# Reading a nanobody interface on a DUF469 protein

The surface this nanobody covers is a patch of strands and neighboring loops on a DUF469 domain-containing protein from Alteromonadales. It mixes hydrophobic side chains with small polar and acidic ones.

Target sequence: MNSVKNRRLRKKLYLDEFAMLGFEFSCTLNAKDSNDFDSLLSQLVEFVESRELSMGGGGDNTLFSAFICSDHRYKSVTDEDRAAITAWLDENTAIDNVIIGELIDANYGI

Starting nanobody: DVQLVESGGGLVQPGGSLRLSCAASESIFSYFFMAWYRQGPGEQRELVAVISSDGRTIYADSVKGRFTISRDNAKNMVYLLMSNLRPEDTAVYYCNRLSGGPWGQGTQVTVSS

Here is the predicted structure of the unmutated complex.
């Protein structure tokens, strides 16, 4: 049986109630040119930020991949957030082949 | 921190094949999407292929049908099988987690006639 870490240590190590969950996704972008790609990316970023989330990663006109996490330390992405991002991607006609990951610990992957 | 070591590059003629390997030092990588990137001479690094933690794959248009990404989570390995290679595939190839992190040294692939 592992010893229980005190609250200060759990906070420092992003454990238990301080864990930050996020998810990954990848997709095909059918952007016509670099301006179309930039416009599509800007729309995606705006949507992600409207939910107080952040996106890292990237891609090009054809293959895009990113991870989504909260803008706020010690906050996690929720299943509702994951569903909203998924729906946004699926509804966009320039986006195909969407692969959505499960919620995972952004620091430890579990 | 996690260490990633790429290998398997070399010199090959057009139409040839190579299999690249990526060894991860930690089993935690089995929980993440993994990707291969490449950087040609004077070019920016570009994403080539992605594999999800459960094995679903997606490819850049330039390599679709010629490259296959795979993973062996028990061995902490990611692979890129490259077939029908072309001179424009010449690059240093890197593997990494999509969220980023330290880049390895990469492995050079050179395709020349």
């Amino acid at each position: 049986m592992n010893s229980v870490k005190n609250r200060r240590l759990r906070k420092k190590l992003y454990l238990d109630e301080f864990a930050m969950l996020g998810f990954e996704f990848s997709c095909t972008l059918n952007a016509k040119d670099s301006n179309d790609f930039d416009s599509l990316l800007s729309q995606l970023v705006e949507f992600v930020e409207s939910r107080e989330l952040s996106m890292g990663g990237g891609g090009d006109n054809t293959l895009f991949s990113a991870f989504i996490c909260s803008d706020h330390r010690y906050k996690s992405v929720t299943d509702e957030d994951r569903a909203a991002i998924t729906a946004w991607l699926d509804e966009n006609t320039a986006i195909d082949n969407v692969i959505i990951g499960e919620l995972i610990d952004a620091n430890y992957g579990i | 921190d996690v260490q990633l070591v790429e290998s398997g590059g070399g010199l090959v003629q057009p139409g040839g094949s190579l299999r690249l390997s990526c060894a991860a030092s930690e089993s935690i990588f089995s929980y993440f999407f993994m990707a291969w990137y490449r950087q040609g001479p004077g070019e920016q690094r570009e994403l080539v292929a992605v594999i999800s933690s459960d094995g679903r794959t997606i490819y850049a248009d330039s390599v679709k049908g010629r490259f296959t990404i795979s993973r062996d989570n028990a061995k902490n390995m990611v692979y890129l099988l490259m077939s029908n290679l072309r001179p424009e595939d010449t690059a240093v190839y890197y593997c990494n987690r999509l969220s980023g992190g330290p880049w390895g040294q990469g492995t050079q692939v050179t395709v020349s006639s």

All structures and binding effects here are predictions from modelled interfaces, not measurements. Numbering runs sequentially along each chain, without an antibody scheme. Every edit is to the binder, and each candidate is built on and compared with the best design so far, the incumbent.

## 1. F33N and S99W

In CDR1, the binder's Phe33 lies against the target's Glu24, Phe25, Ile99 and Gly101, and its backbone hydrogen-bonds to Glu24. In CDR3, Ser99 touches the target's Phe67. Is it true that F33N with S99W would impair recognition?

True, predicted recognition is impaired, and no reliable pose emerges. Losing a hydrophobic ring or crowding in a larger one could each be responsible.

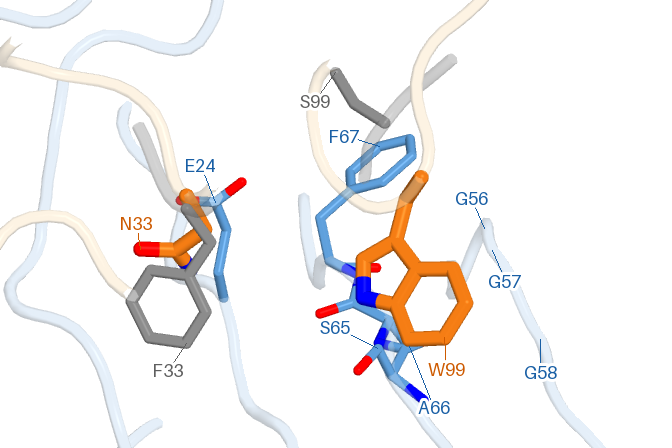
F33N and S99W laid onto the incumbent's pose near target Glu24 and Phe67, with old side chains gray, new ones orange and target residues blue. These views use one predicted model apiece and draw its polar contacts as dashes; only those that persist from model to model count as bonds in the text.

## 2. F33M

How does binding shift, if at all, when F33M alone replaces the ring beside the target's Phe25 and Ile99?

It is predicted to shift downward, and the binder's placement becomes uncertain. Methionine is hydrophobic but flexible, so this site probably needs phenylalanine's flat, rigid shape too.

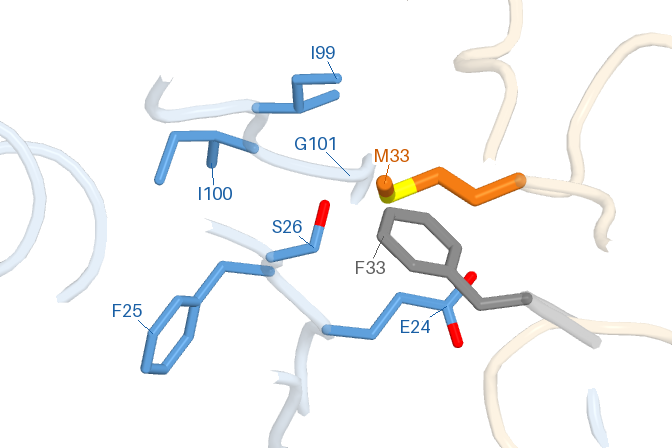
F33M beside target Glu24, Phe25, Ile99 and Gly101.

## 3. I58L

The binder's Ile58, in CDR2, rests on the target's Ser26, Cys27, Thr28, Leu63 and Ile99. Does I58L lose affinity?

No, it gains a great deal of predicted affinity and becomes the incumbent. Leu58 keeps those neighbors except Thr28, and the binder's Asp61 gains a backbone hydrogen bond to the target's Thr62. Moving the side chain's branch away from the backbone may let the surfaces settle together.

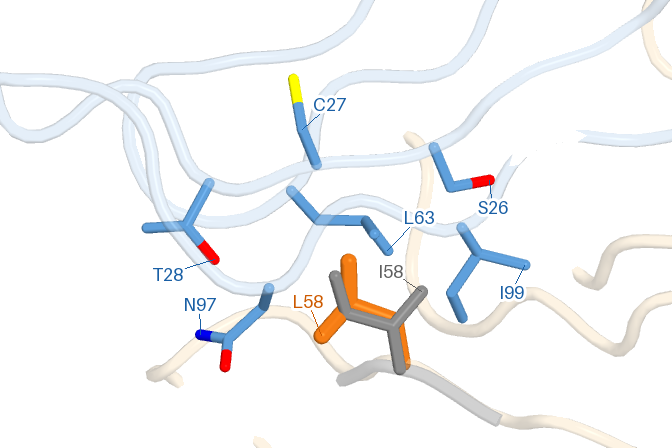
I58L among target Ser26, Cys27, Thr28, Leu63 and Ile99.

## 4. Y31K and L98I

The binder's Tyr31, in CDR1, touches the target's Gly109, while Leu98, in CDR3, touches the target's Ser65. What do Y31K and L98I do to affinity?

Predicted affinity increases, and both edits carry forward. Lys31 still meets Gly109, and Ile98 reaches Glu24 and Ala66 as well as Ser65. Broader packing on the strands may help, as may a positive charge on this acidic target, but the effects cannot be separated.

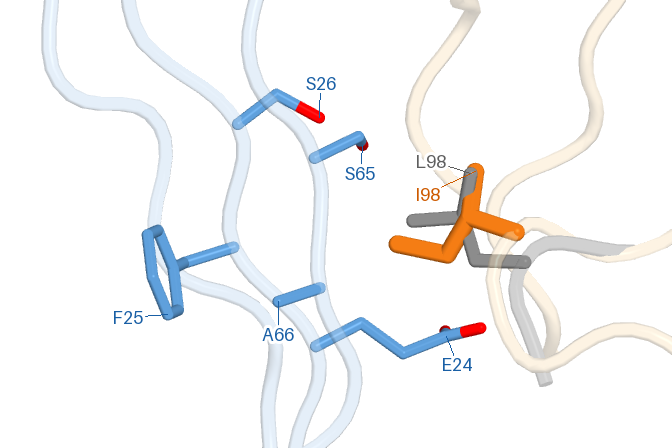
L98I beside target Glu24, Ser65 and Ala66.

## 5. F32W and V50L

The binder's Phe32, in CDR1, leans on the target's Ile104 and Gly109, and Val50, in CDR2, meets the target's Leu63. Is the candidate with F32W and V50L predicted to be the better binder?

No, it is predicted to be far worse, with no dependable docking. Both edits add bulk to existing hydrophobic contacts, and at least one site may lack the room.

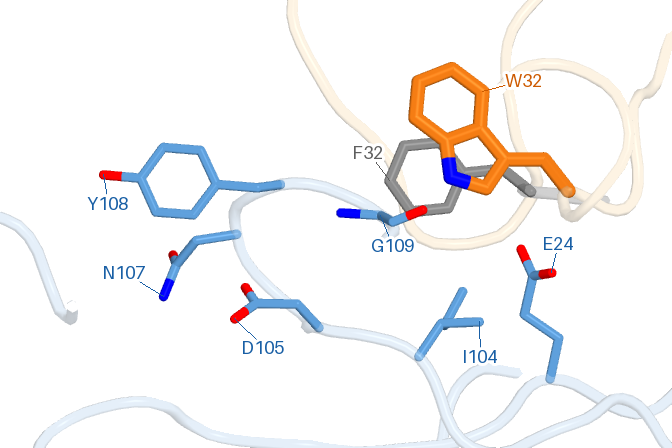
F32W near target Ile104, Tyr108 and Gly109.

## 6. R56F and I98L

The binder's Arg56, in CDR2, lies along the target's Ile99, and Ile98 covers the target's Glu24, Ser65 and Ala66. R56F with I98L would impair recognition: true or false?

True, predicted recognition is badly impaired and the pose is unresolved. Leucine at 98 was compatible with docking earlier, which casts suspicion on replacing the long, charged arginine with a ring, though neither edit is isolated.

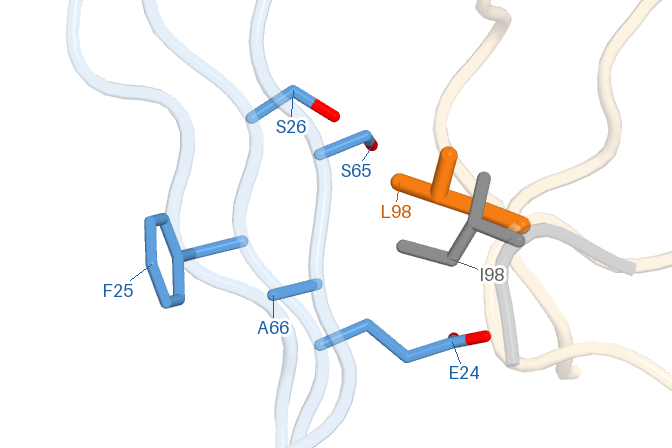
I98L laid onto the incumbent's pose near target Glu24, Ser65 and Ala66.

## 7. Y59F

The binder's Tyr59, in CDR2, only grazes the target's Leu63. Does binding move when Y59F removes its hydroxyl?

Predicted binding stays about level, and the incumbent remains. Phe59 grazes Leu63 just as lightly, suggesting that the hydroxyl contributes little.

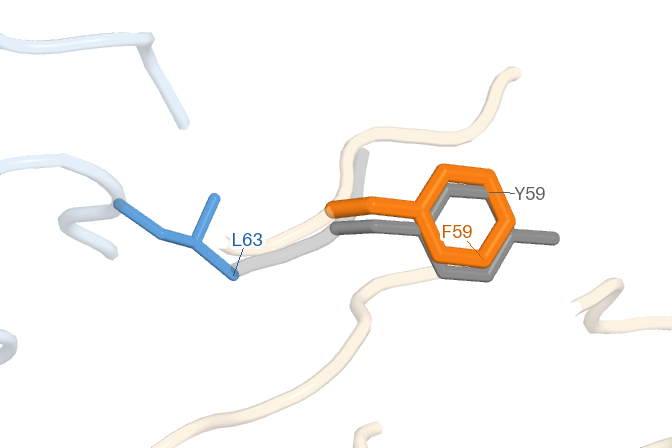
Y59F near target Leu63.

## 8. S52N and L58F

In CDR2, the binder's Ser52 brushes the target's Ile99, while Leu58 sits against the target's Ser26, Cys27, Leu63 and Ile99. Do S52N and L58F cost affinity?

Yes, much predicted affinity is lost, along with any trustworthy pose. Both side chains grow near Ile99, so crowding is plausible, though either could cause it.

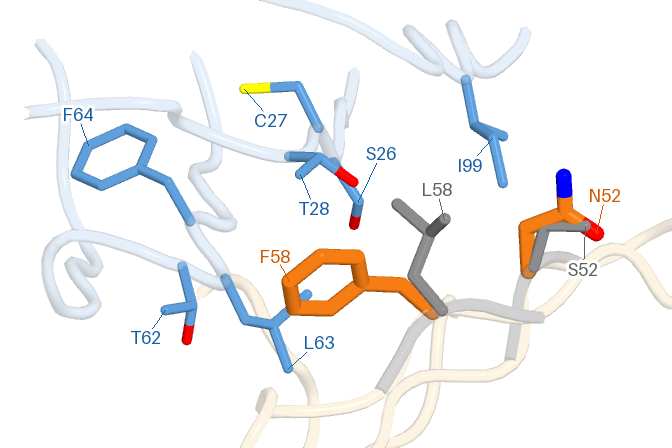
L58F and S52N laid onto the incumbent's pose near target Ser26, Leu63 and Ile99.

## 9. F32Q and F33I

The binder's Phe32 contacts the target's Ile104 and Gly109, while Phe33 contacts the target's Glu24, Phe25, Ile99 and Gly101. How do F32Q and F33I affect affinity?

Computed affinity decreases sharply, and the binder finds no convincing position. Polar glutamine and branched isoleucine probably cannot replace the broad surface of two adjacent rings.

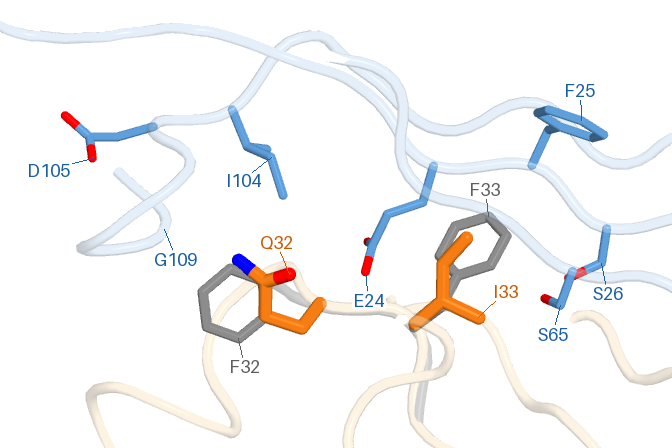
F33I and F32Q laid onto the incumbent's pose near target Glu24, Phe25, Ile104 and Gly109.

## 10. S52R and R97Y

The binder's Ser52 lightly touches the target's Ile99, and Arg97, in CDR3, lightly touches the target's Ala106. Should S52R with R97Y make the better binder?

No, the prediction is far worse, with the docking left in doubt. Such faint contacts explain little. Arginine may be too large at 52, or Arg97 may support the CDR3 loop.

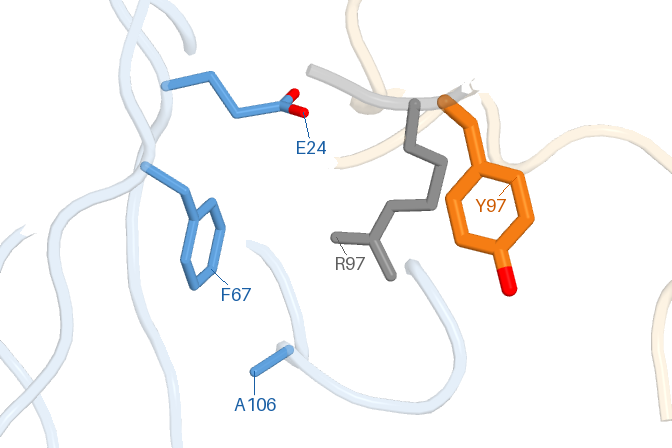
R97Y laid onto the incumbent's pose near target Glu24, Phe67 and Ala106.

## 11. S30R and L58A

The binder's Ser30, in CDR1, has no lasting contact with the target, whereas Leu58 presses on the target's Ser26, Cys27, Leu63 and Ile99. Is it true that S30R with L58A would impair recognition?

Not true; predicted recognition improves, and this candidate becomes the incumbent. Arg30 also lacks a stable partner, and Ala58 only skims Ser26, Leu63 and Ile99, so these contacts do not explain the gain. Relief of crowding or longer-range attraction to the acidic target might contribute.

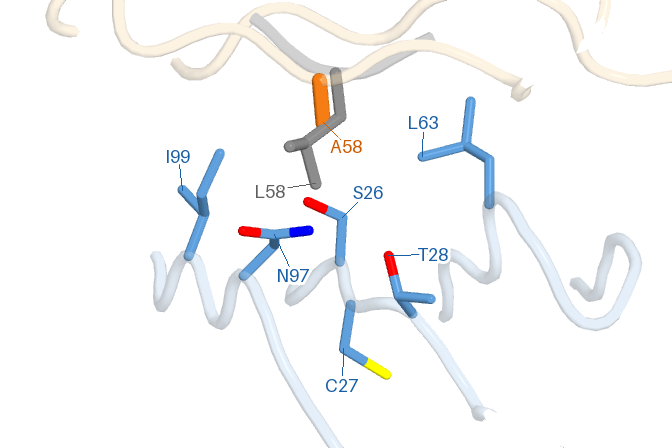
L58A beside target Ser26, Leu63 and Ile99.

## 12. F33T

The binder's Phe33 still spans the target's Glu24, Phe25, Ile99 and Gly101. Which way, if any, does F33T shift binding?

It shifts steeply downward in the prediction, leaving no credible pose. Threonine retains the backbone atoms for hydrogen bonding to Glu24, so the loss more likely comes from the missing ring.

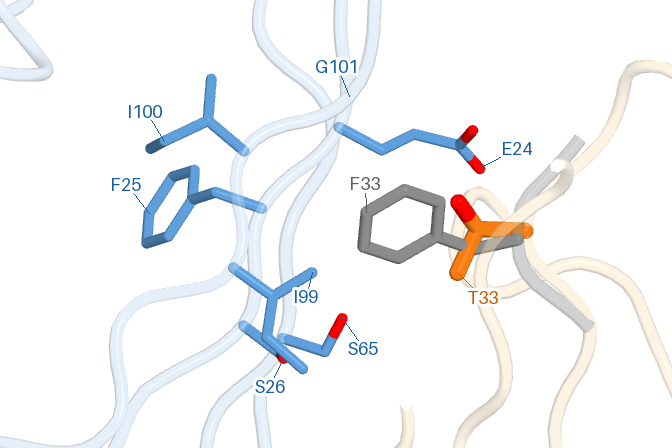
F33T laid onto the incumbent's pose near target Glu24, Phe25, Ile99 and Gly101.

## 13. R56V

The binder's Arg56 continues to rest on the target's Ile99. Does R56V lose affinity?

Yes, the predicted loss is large. Yet Val56 still contacts Ile99, so the contacts alone do not account for it. Arginine's reach or its positive charge may matter more than hydrophobicity here.

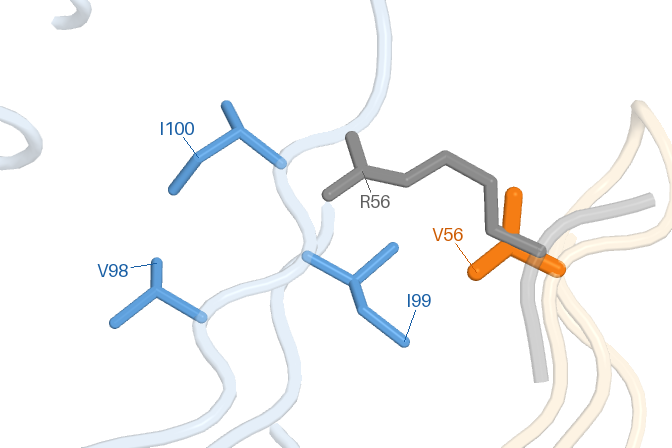
R56V beside target Val98, Ile99 and Ile100.

## 14. F33Y and R97K

The binder's Phe33 nestles by the target's Phe25 and Ile99, while Arg97 just reaches the target's Ala106. F33Y keeps a ring and R97K keeps a charge, so what happens to affinity?

Predicted affinity falls markedly, and no clear binding arrangement appears. Tyrosine's hydroxyl may fit poorly in a snug, partly hydrophobic site, but the lysine could also be responsible.

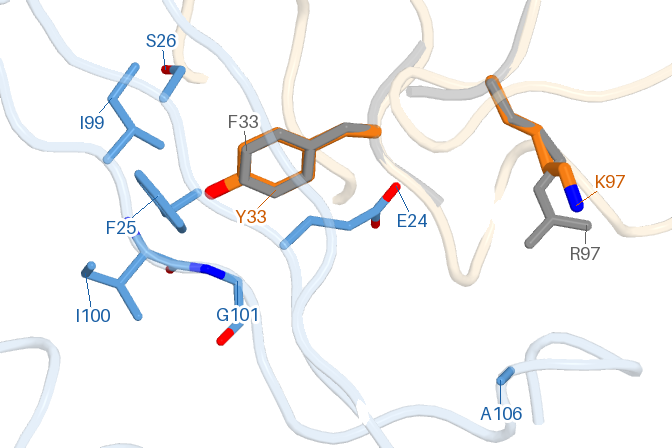
F33Y and R97K laid onto the incumbent's pose near target Phe25, Ile99 and Ala106.

## 15. K31Y and R56W

In the incumbent, the binder's Lys31 now forms a salt bridge with the target's Glu102 and touches Ile104, while Arg56 meets the target's Ile99. Is K31Y with R56W predicted to bind better?

No, it is predicted to bind far worse and cannot be placed with confidence. Tyrosine cannot form that salt bridge, and two positive charges disappear. Since earlier designs docked with Tyr31, tryptophan at 56 is a reasonable suspect.

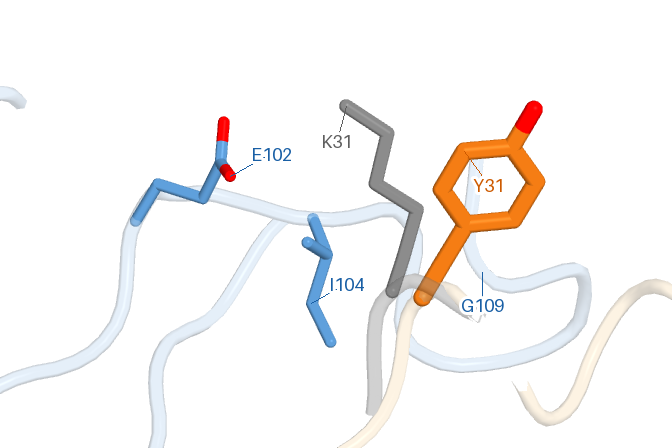
K31Y laid onto the incumbent's pose near target Glu102, Ile104 and Gly109.

## 16. S53D and S99V

The binder's Ser53, in CDR2, sits at the edge of the target's Glu102, and Ser99 touches the target's Phe67. Would S53D with S99V impair recognition?

Yes, predicted recognition is severely impaired, with no settled pose. Aspartate could repel Glu102, and branched valine could crowd Phe67; the pair does not reveal which matters.

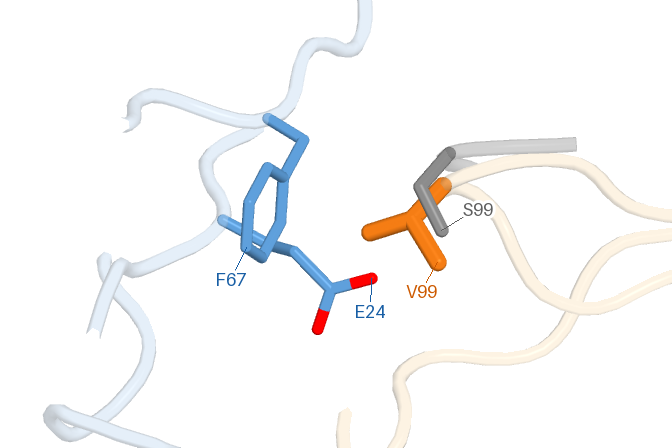
S99V laid onto the incumbent's pose near target Glu24 and Phe67.

## What this target favors

The best design is candidate 11, which differs from the start by S30R, Y31K, I58A and L98I. Its predicted binding is far better than the starting nanobody's, and its interface is modelled with confidence.

Final sequence: DVQLVESGGGLVQPGGSLRLSCAASESIFRKFFMAWYRQGPGEQRELVAVISSDGRTAYADSVKGRFTISRDNAKNMVYLLMSNLRPEDTAVYYCNRISGGPWGQGTQVTVSS

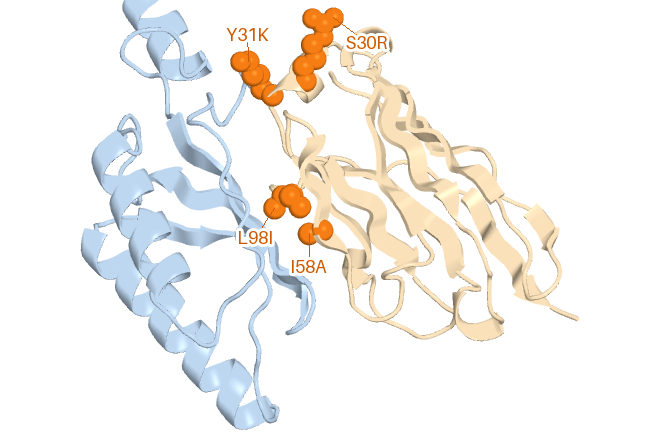
The whole final complex, with the target pale blue, the binder pale orange and side chains that differ from the start as orange spheres.

The predictions favor a CDR1 with Phe33 against the target's Glu24, Phe25, Ile99 and Gly101, Phe32 against Ile104, Tyr108 and Gly109, and a positive Lys31 paired with Glu102. Single edits support keeping phenylalanine at binder position 33 and arginine at 56, beside the target's Ile99.

Elsewhere, they favor modest side chains. The binder's Leu47 and Val50 cover the target's Leu63, Asp61 makes a backbone hydrogen bond to Thr62, Ile98 meets Ser65 and Ala66, and Ser99 meets Phe67. Binder position 58 does better with leucine than isoleucine, and alanine serves well alongside Arg30.

The predictions weigh against replacing Phe33 or Arg56. More tentatively, because the evidence comes from paired edits, they also discourage extra bulk at binder positions 32, 50, 52, 58 and 99, replacing Arg97, and placing a negative charge near the target's Glu102.